Editing a minibinder against a DUF86 domain-containing protein

The target was a DUF86 domain-containing protein from the Patescibacteria group.

Target sequence: MQVQQKERPALQSILFSLNEVIAALSALAEINKLHAEIREMNSVQRENLVLRAETVVTLVGATRDYFCIRIANLFDKRKDIHSLKKYFRGDAIDKLEKHAITVAAIKARHNNIAHMGKIYTKWPEIDDILAATDLKELLEGIRLGILINR

Starting binder sequence: MSKEKWKLIKRFLEEQKSFAKEQLEEAEKIPDPEEKEEKIKDLFENLDNLEEAIEMVEEQINS

All structures and effects on binding described here were computed, not measured.

The first mutant carried E52T, in the binder's second helix, and was disfavored by the calculation relative to the starting design. The edit replaced a negatively charged glutamate with a shorter, neutral threonine. Neither design could be placed reliably on the target, so contacts could not explain the difference. The starting design remained the running best.

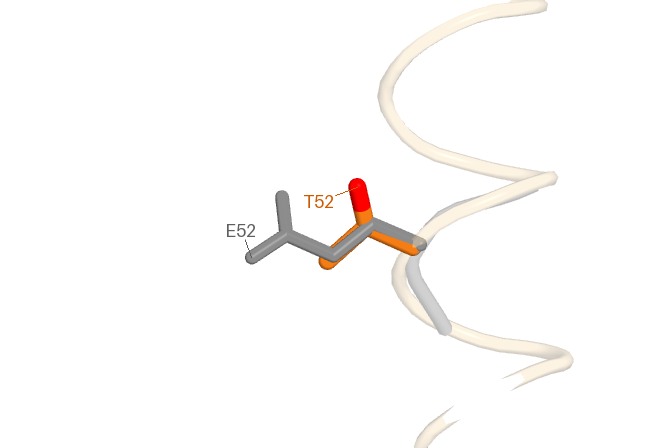
E52T, with the old binder overlaid on the new pose and no target residue near enough to draw; close-ups show the old side chain in gray, the new one in orange and target residues in blue. These views use one predicted model apiece and draw its polar contacts as dashes; the text counts only contacts that most of the models share.

With F12M, in the first helix, predicted binding became far stronger. The binder now took up a defined position, with its Met12 against target Ala24, Thr63 and Tyr66. Methionine is nonpolar like phenylalanine but slimmer and more flexible, so it may have fitted between these helical residues where a rigid ring could not. This mutant became the running best.

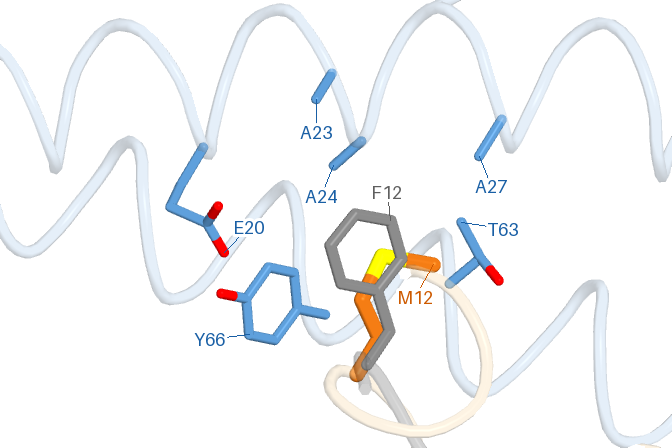
F12M with target Glu20, Ala23, Ala24, Ala27, Thr63 and Tyr66.

I30Q, in the binder's loop, was computed to be unfavorable and was dropped. Neither isoleucine nor glutamine touched the target consistently, so the interface offered no explanation. The nonpolar side chain may have helped support the turn between the binder's helices.

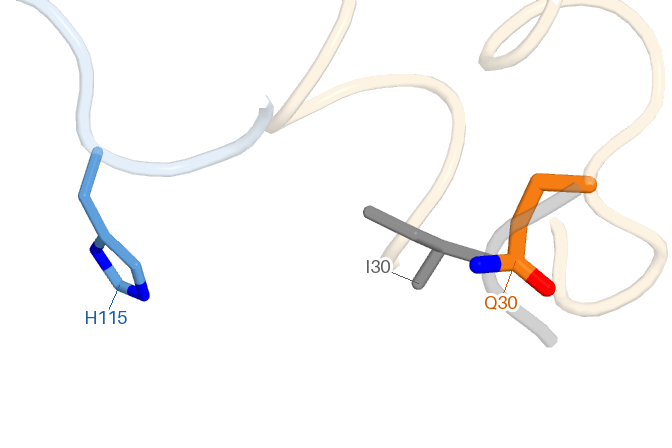
I30Q with target His115.

The first-helix edit Q16K made predicted binding far weaker and was discarded. Binder Gln16 had rested against target Ala62, Asp65 and Tyr66, forming a hydrogen bond to the Tyr66 backbone. With lysine, the binder no longer had a reliable placement, suggesting that this site suited a neutral amide better than a longer, charged side chain.

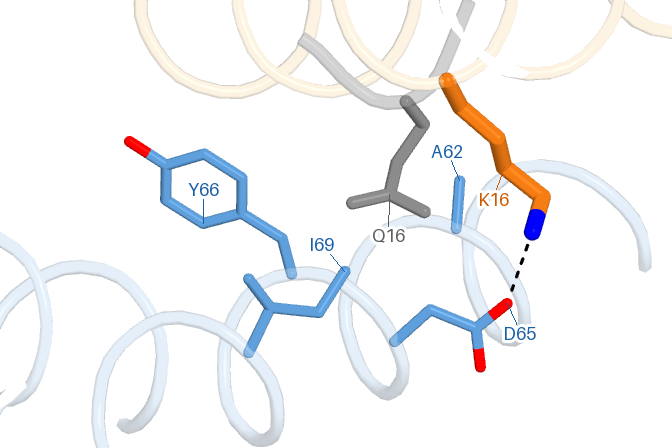
Q16K with target Ala62, Asp65, Tyr66 and Ile69.

L43I, in the second helix, left predicted affinity about the same. Binder Leu43 had no consistent contact with the target, and isoleucine only grazed target Met116. Exchanging similar nonpolar residues at the margin of the interface seemed to matter little, and leucine stayed.

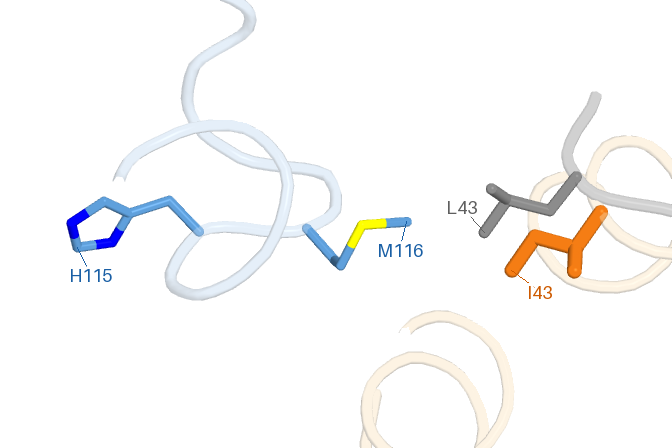
L43I with target His115 and Met116.

When L13R was introduced into the first helix, the modelled interface deteriorated sharply. Binder Leu13 had made a hydrophobic contact with target Leu59, whereas the arginine mutant found no dependable binding position. Burying a charge against leucine probably cost hydration without supplying a polar partner in return. The running best kept Leu13.

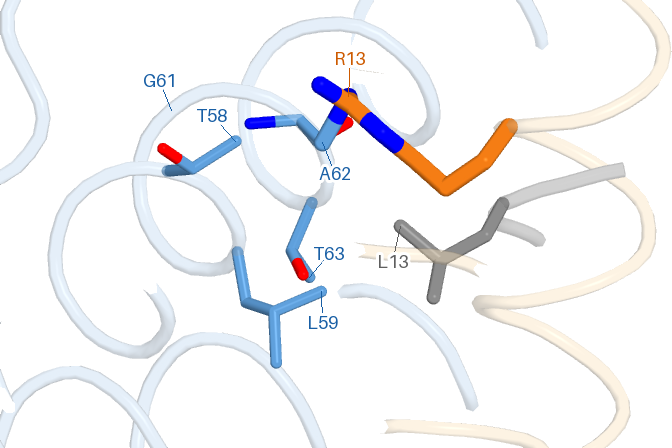
L13R with target Thr58, Leu59, Gly61, Ala62 and Thr63.

The triple mutant R11F/K39E/E52Y was strongly disfavored by the calculation. In the binder's first helix, Arg11 had formed a salt bridge with target Glu20, while Phe11 lay against target Phe16 instead. In the second helix, Glu39 packed against and hydrogen-bonded to target His115, which lysine had only brushed. Binder Tyr52 grazed target Arg52, as glutamate had, and also Thr55. Losing the salt bridge was a plausible cause, but these edits were not tested separately. None was kept.

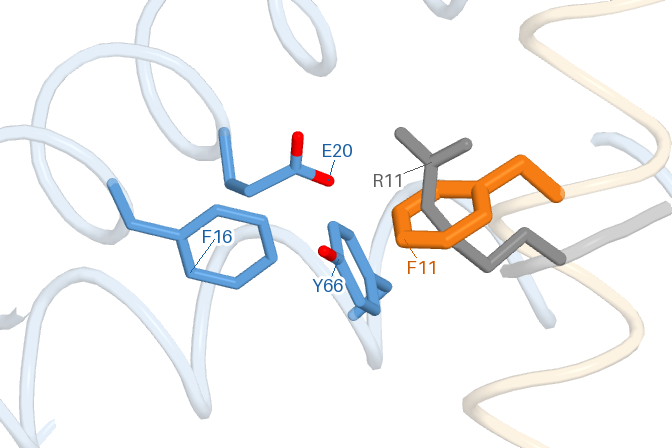
R11F with target Phe16, Glu20 and Tyr66.

Predicted affinity increased with M56D, in the second helix. Binder Met56 had lain against target Arg52 and Thr55. Aspartate preserved the Thr55 contact, added a hydrogen bond to it and formed a salt bridge with Arg52, so a carboxylate appeared to suit this polar, positively charged patch. Elsewhere, binder Glu35 reached target Gly117, and the backbone of binder Glu52 gained a hydrogen bond to target Arg52. M56D joined F12M in the running best.

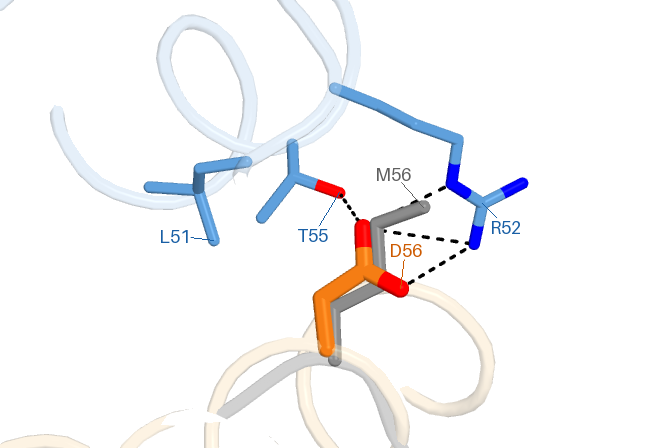
M56D with target Leu51, Arg52 and Thr55.

One helical turn farther along, Q60L improved the modelled interface. Binder Gln60 had contacted Leu51 in a target loop, and leucine covered both Leu51 and its neighbor Val50. A nonpolar side chain was probably the better match for this hydrophobic pair. Binder Phe19 also gained contact with target Trp123, and binder Glu26 with target Ile113, although the backbone hydrogen bond from binder Glu52 disappeared. Q60L was carried forward.

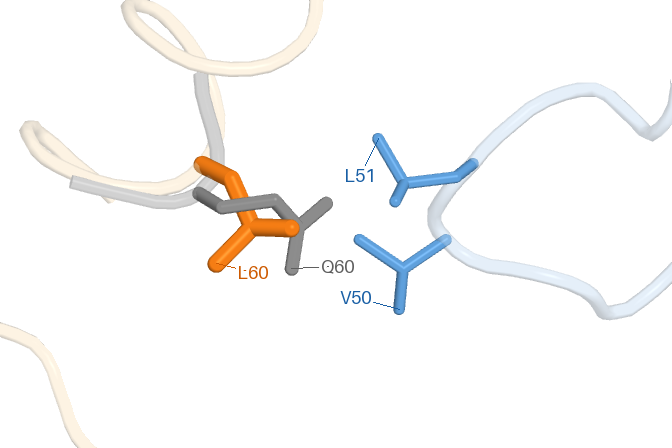
Q60L with target Val50 and Leu51.

For M12I/F19K/E52D, predicted binding was weaker. Binder Ile12 still met target Thr63 and Tyr66 but exchanged Ala24 for Ala62. Binder Phe19 had nestled among target Ile69, Arg109, Ile113 and Trp123, whereas Lys19 scarcely reached Ile69. Binder Asp52 retained a salt bridge to target Arg52, adding packing and a backbone hydrogen bond.

Other contacts shifted too. Binder Met1, Trp6 and Glu55 gained partners, but binder Gln16 lost target Asp65 and Tyr66, and binder Gln23 lost its hydrogen bond to the backbone of target Asn112. Removing the ring at position 19 from a largely hydrophobic patch may have outweighed the gains, though no edit was isolated. The running best was unchanged.

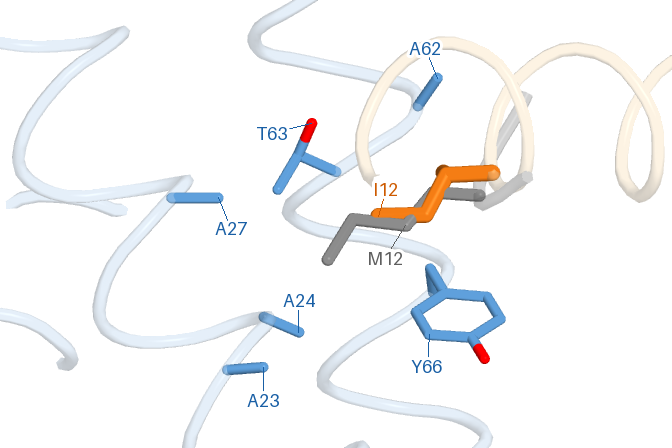
M12I with target Ala23, Ala24, Ala27, Ala62, Thr63 and Tyr66.

Q16K was tried on the updated running best, and predicted affinity decreased steeply. This time the binder held a defined position, with its Lys16 touching target Ala62 and forming a salt bridge with Asp65, but lacking glutamine's contact with Tyr66. Binder Phe19 lost target Ile69 and Trp123, and the bond between binder Gln23 and target Asn112 broke. New polar contacts from binder Glu15, Glu52 and Asp56 apparently did not compensate. An added salt bridge can come at the expense of the surrounding fit, and Gln16 was retained.

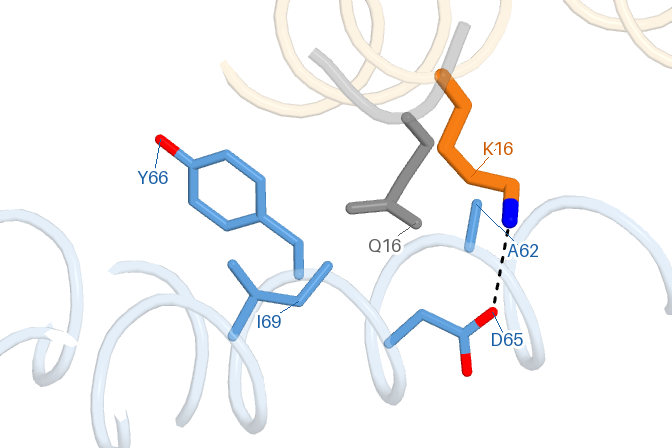
Q16K with target Ala62, Asp65, Tyr66 and Ile69.

The second-helix edit K39M was computed to be roughly neutral and was not adopted here. Lysine and methionine both lay against target Met116, which suggested that the contact did not depend on the positive charge.

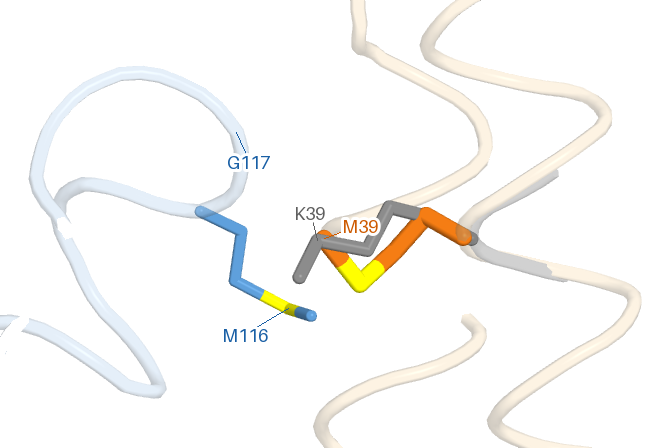
K39M with target Met116 and Gly117.

M12K was computed to be highly unfavorable. Binder Met12 had been seated among target Ala24, Thr63 and Tyr66, and with lysine the binder's placement became uncertain. Both side chains are long and flexible, so the likely problem was putting a charge into a site that favored nonpolar packing. Methionine stayed.

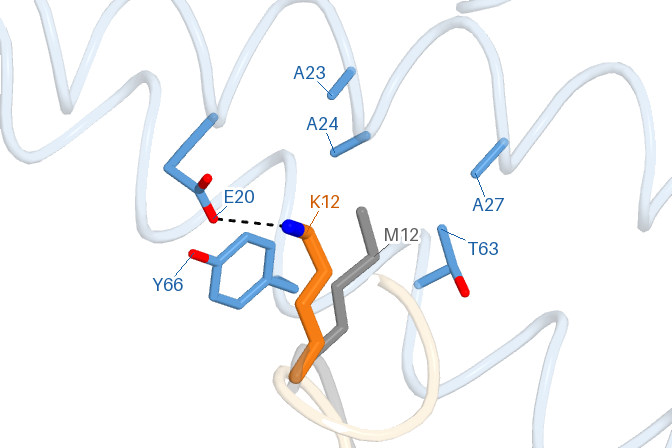
M12K with target Glu20, Ala23, Ala24, Ala27, Thr63 and Tyr66.

Predicted binding hardly changed with E15Q, in the first helix. Glutamine kept the packing that binder Glu15 had made against target Tyr66 and added a hydrogen bond to it. Such a bond may bring little when it merely replaces bonds to water. The edit was not kept.

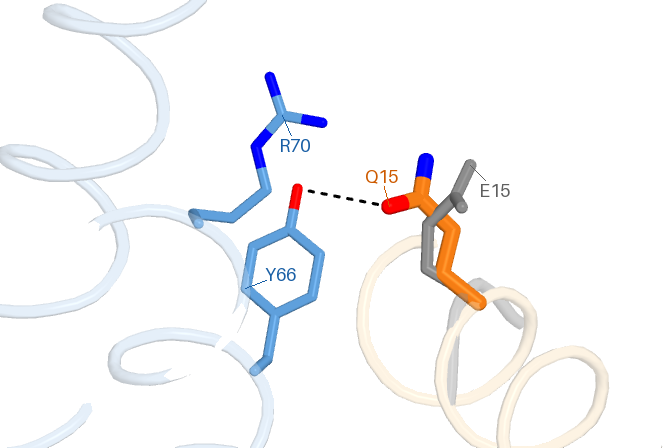
E15Q with target Tyr66 and Arg70.

The combination L8F/K39M/D56E was favored by the calculation and became the running best. In the first helix, binder Leu8 had touched target Ala23, while the broader Phe8 spread across Ala23, Ala24, Ala27 and Tyr66, where the small alanines presumably left room for a ring. Binder Glu56 kept aspartate's interactions with target Arg52 and Thr55, and its longer side chain also hydrogen-bonded to the Arg52 backbone. Binder position 39 lost its contact with target Met116.

Nearby, binder Met12 shifted from target Ala24 to Ala62, while binder Gln16 and Ala53 lost target Asp65 and Thr58, respectively. Because K39M alone had made little difference, the gain probably came from L8F, D56E or both, but their contributions could not be separated.

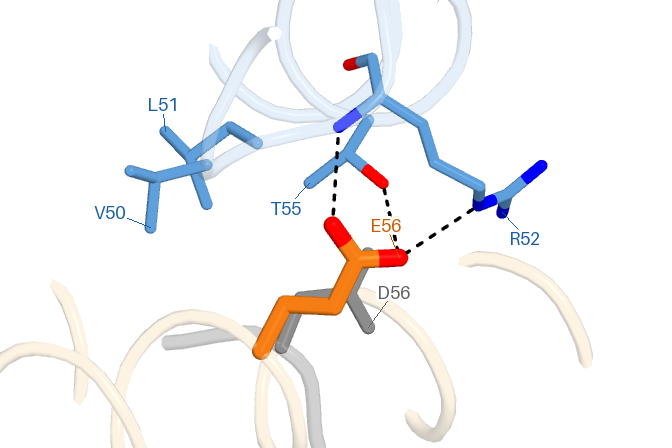
D56E with target Val50, Leu51, Arg52 and Thr55.

On this new background, E15Q was neither favored nor disfavored. Either side chain rested against target Tyr66, this time without the added hydrogen bond. The charge at binder position 15 again seemed dispensable, and glutamate remained.

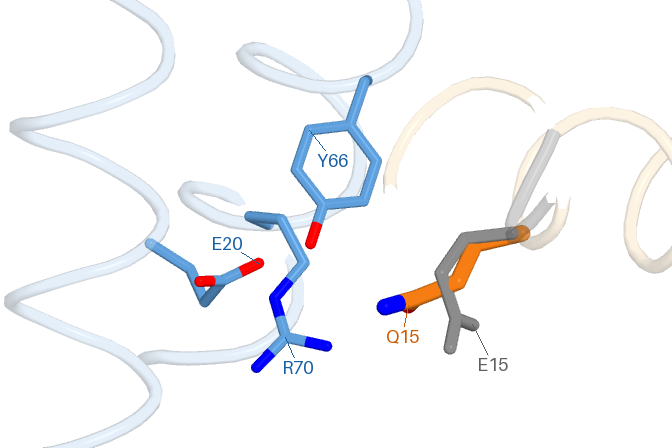
E15Q with target Glu20, Tyr66 and Arg70.

The mutant F19Y/E35L/L50I left predicted affinity essentially unchanged and was not carried forward. Binder Tyr19 covered target Ile69 and Ile113 as phenylalanine had. In the second helix, Leu35 packed against target Gly117, which glutamate had only skimmed. Binder Leu50 had lightly touched target Thr58 and Ala62, and isoleucine brushed Thr58 alone. The outcome was consistent with preserved aromatic packing and minor changes at the edges, although opposing effects could have cancelled.

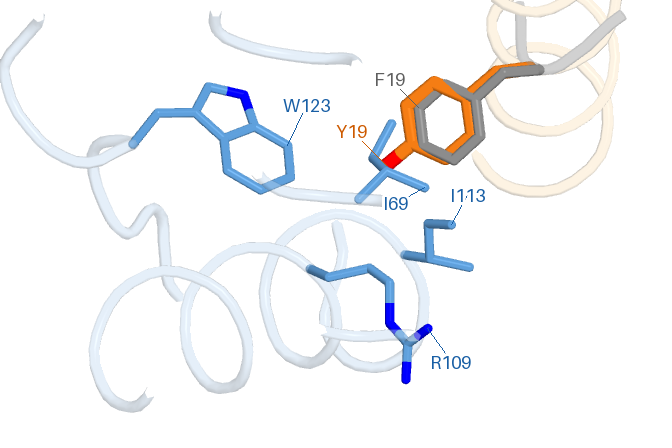
F19Y with target Ile69, Arg109, Ile113 and Trp123.

The best design overall carried L8F/F12M/K39M/M56E/Q60L relative to the start. Its predicted binding was far stronger than that of the starting design, and its interface was modelled with confidence.

Final binder sequence: MSKEKWKFIKRMLEEQKSFAKEQLEEAEKIPDPEEKEEMIKDLFENLDNLEEAIEEVEELINS

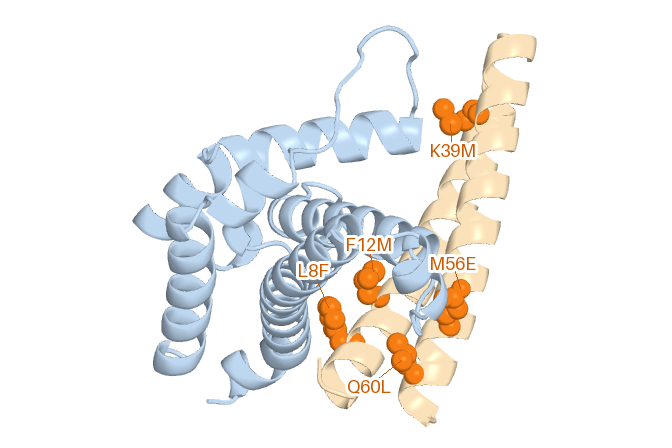
The whole final complex, with the target in pale blue, the binder in pale orange and the side chains that differ from the start as orange spheres.

Against this target, the predictions favored a first helix that laid nonpolar side chains along the target's helices. The clearest evidence was for methionine at binder position 12, beside target Ala62, Thr63 and Tyr66, and leucine at 13, against target Leu59, together with neutral glutamine at 16, against target Tyr66. Combined edits gave more tentative support to aromatic rings at binder position 8, over the target's alanine patch, and 19, over target Ile69 and Ile113, and to arginine at 11, opposite target Glu20.

On the second helix, the predictions favored an acidic side chain at binder position 56 for target Arg52 and Thr55, and leucine at 60 for target Val50 and Leu51. Binder Glu52 also paired with target Arg52, and no mutant that replaced it was favored. Positions 15, 39 and 43 of the binder tolerated the single edits tried. The choices to avoid, according to the calculation, were phenylalanine at binder position 12, glutamine in place of the loop's Ile30, and a positive charge at 12, 13 or 16, even where it offered a new salt bridge.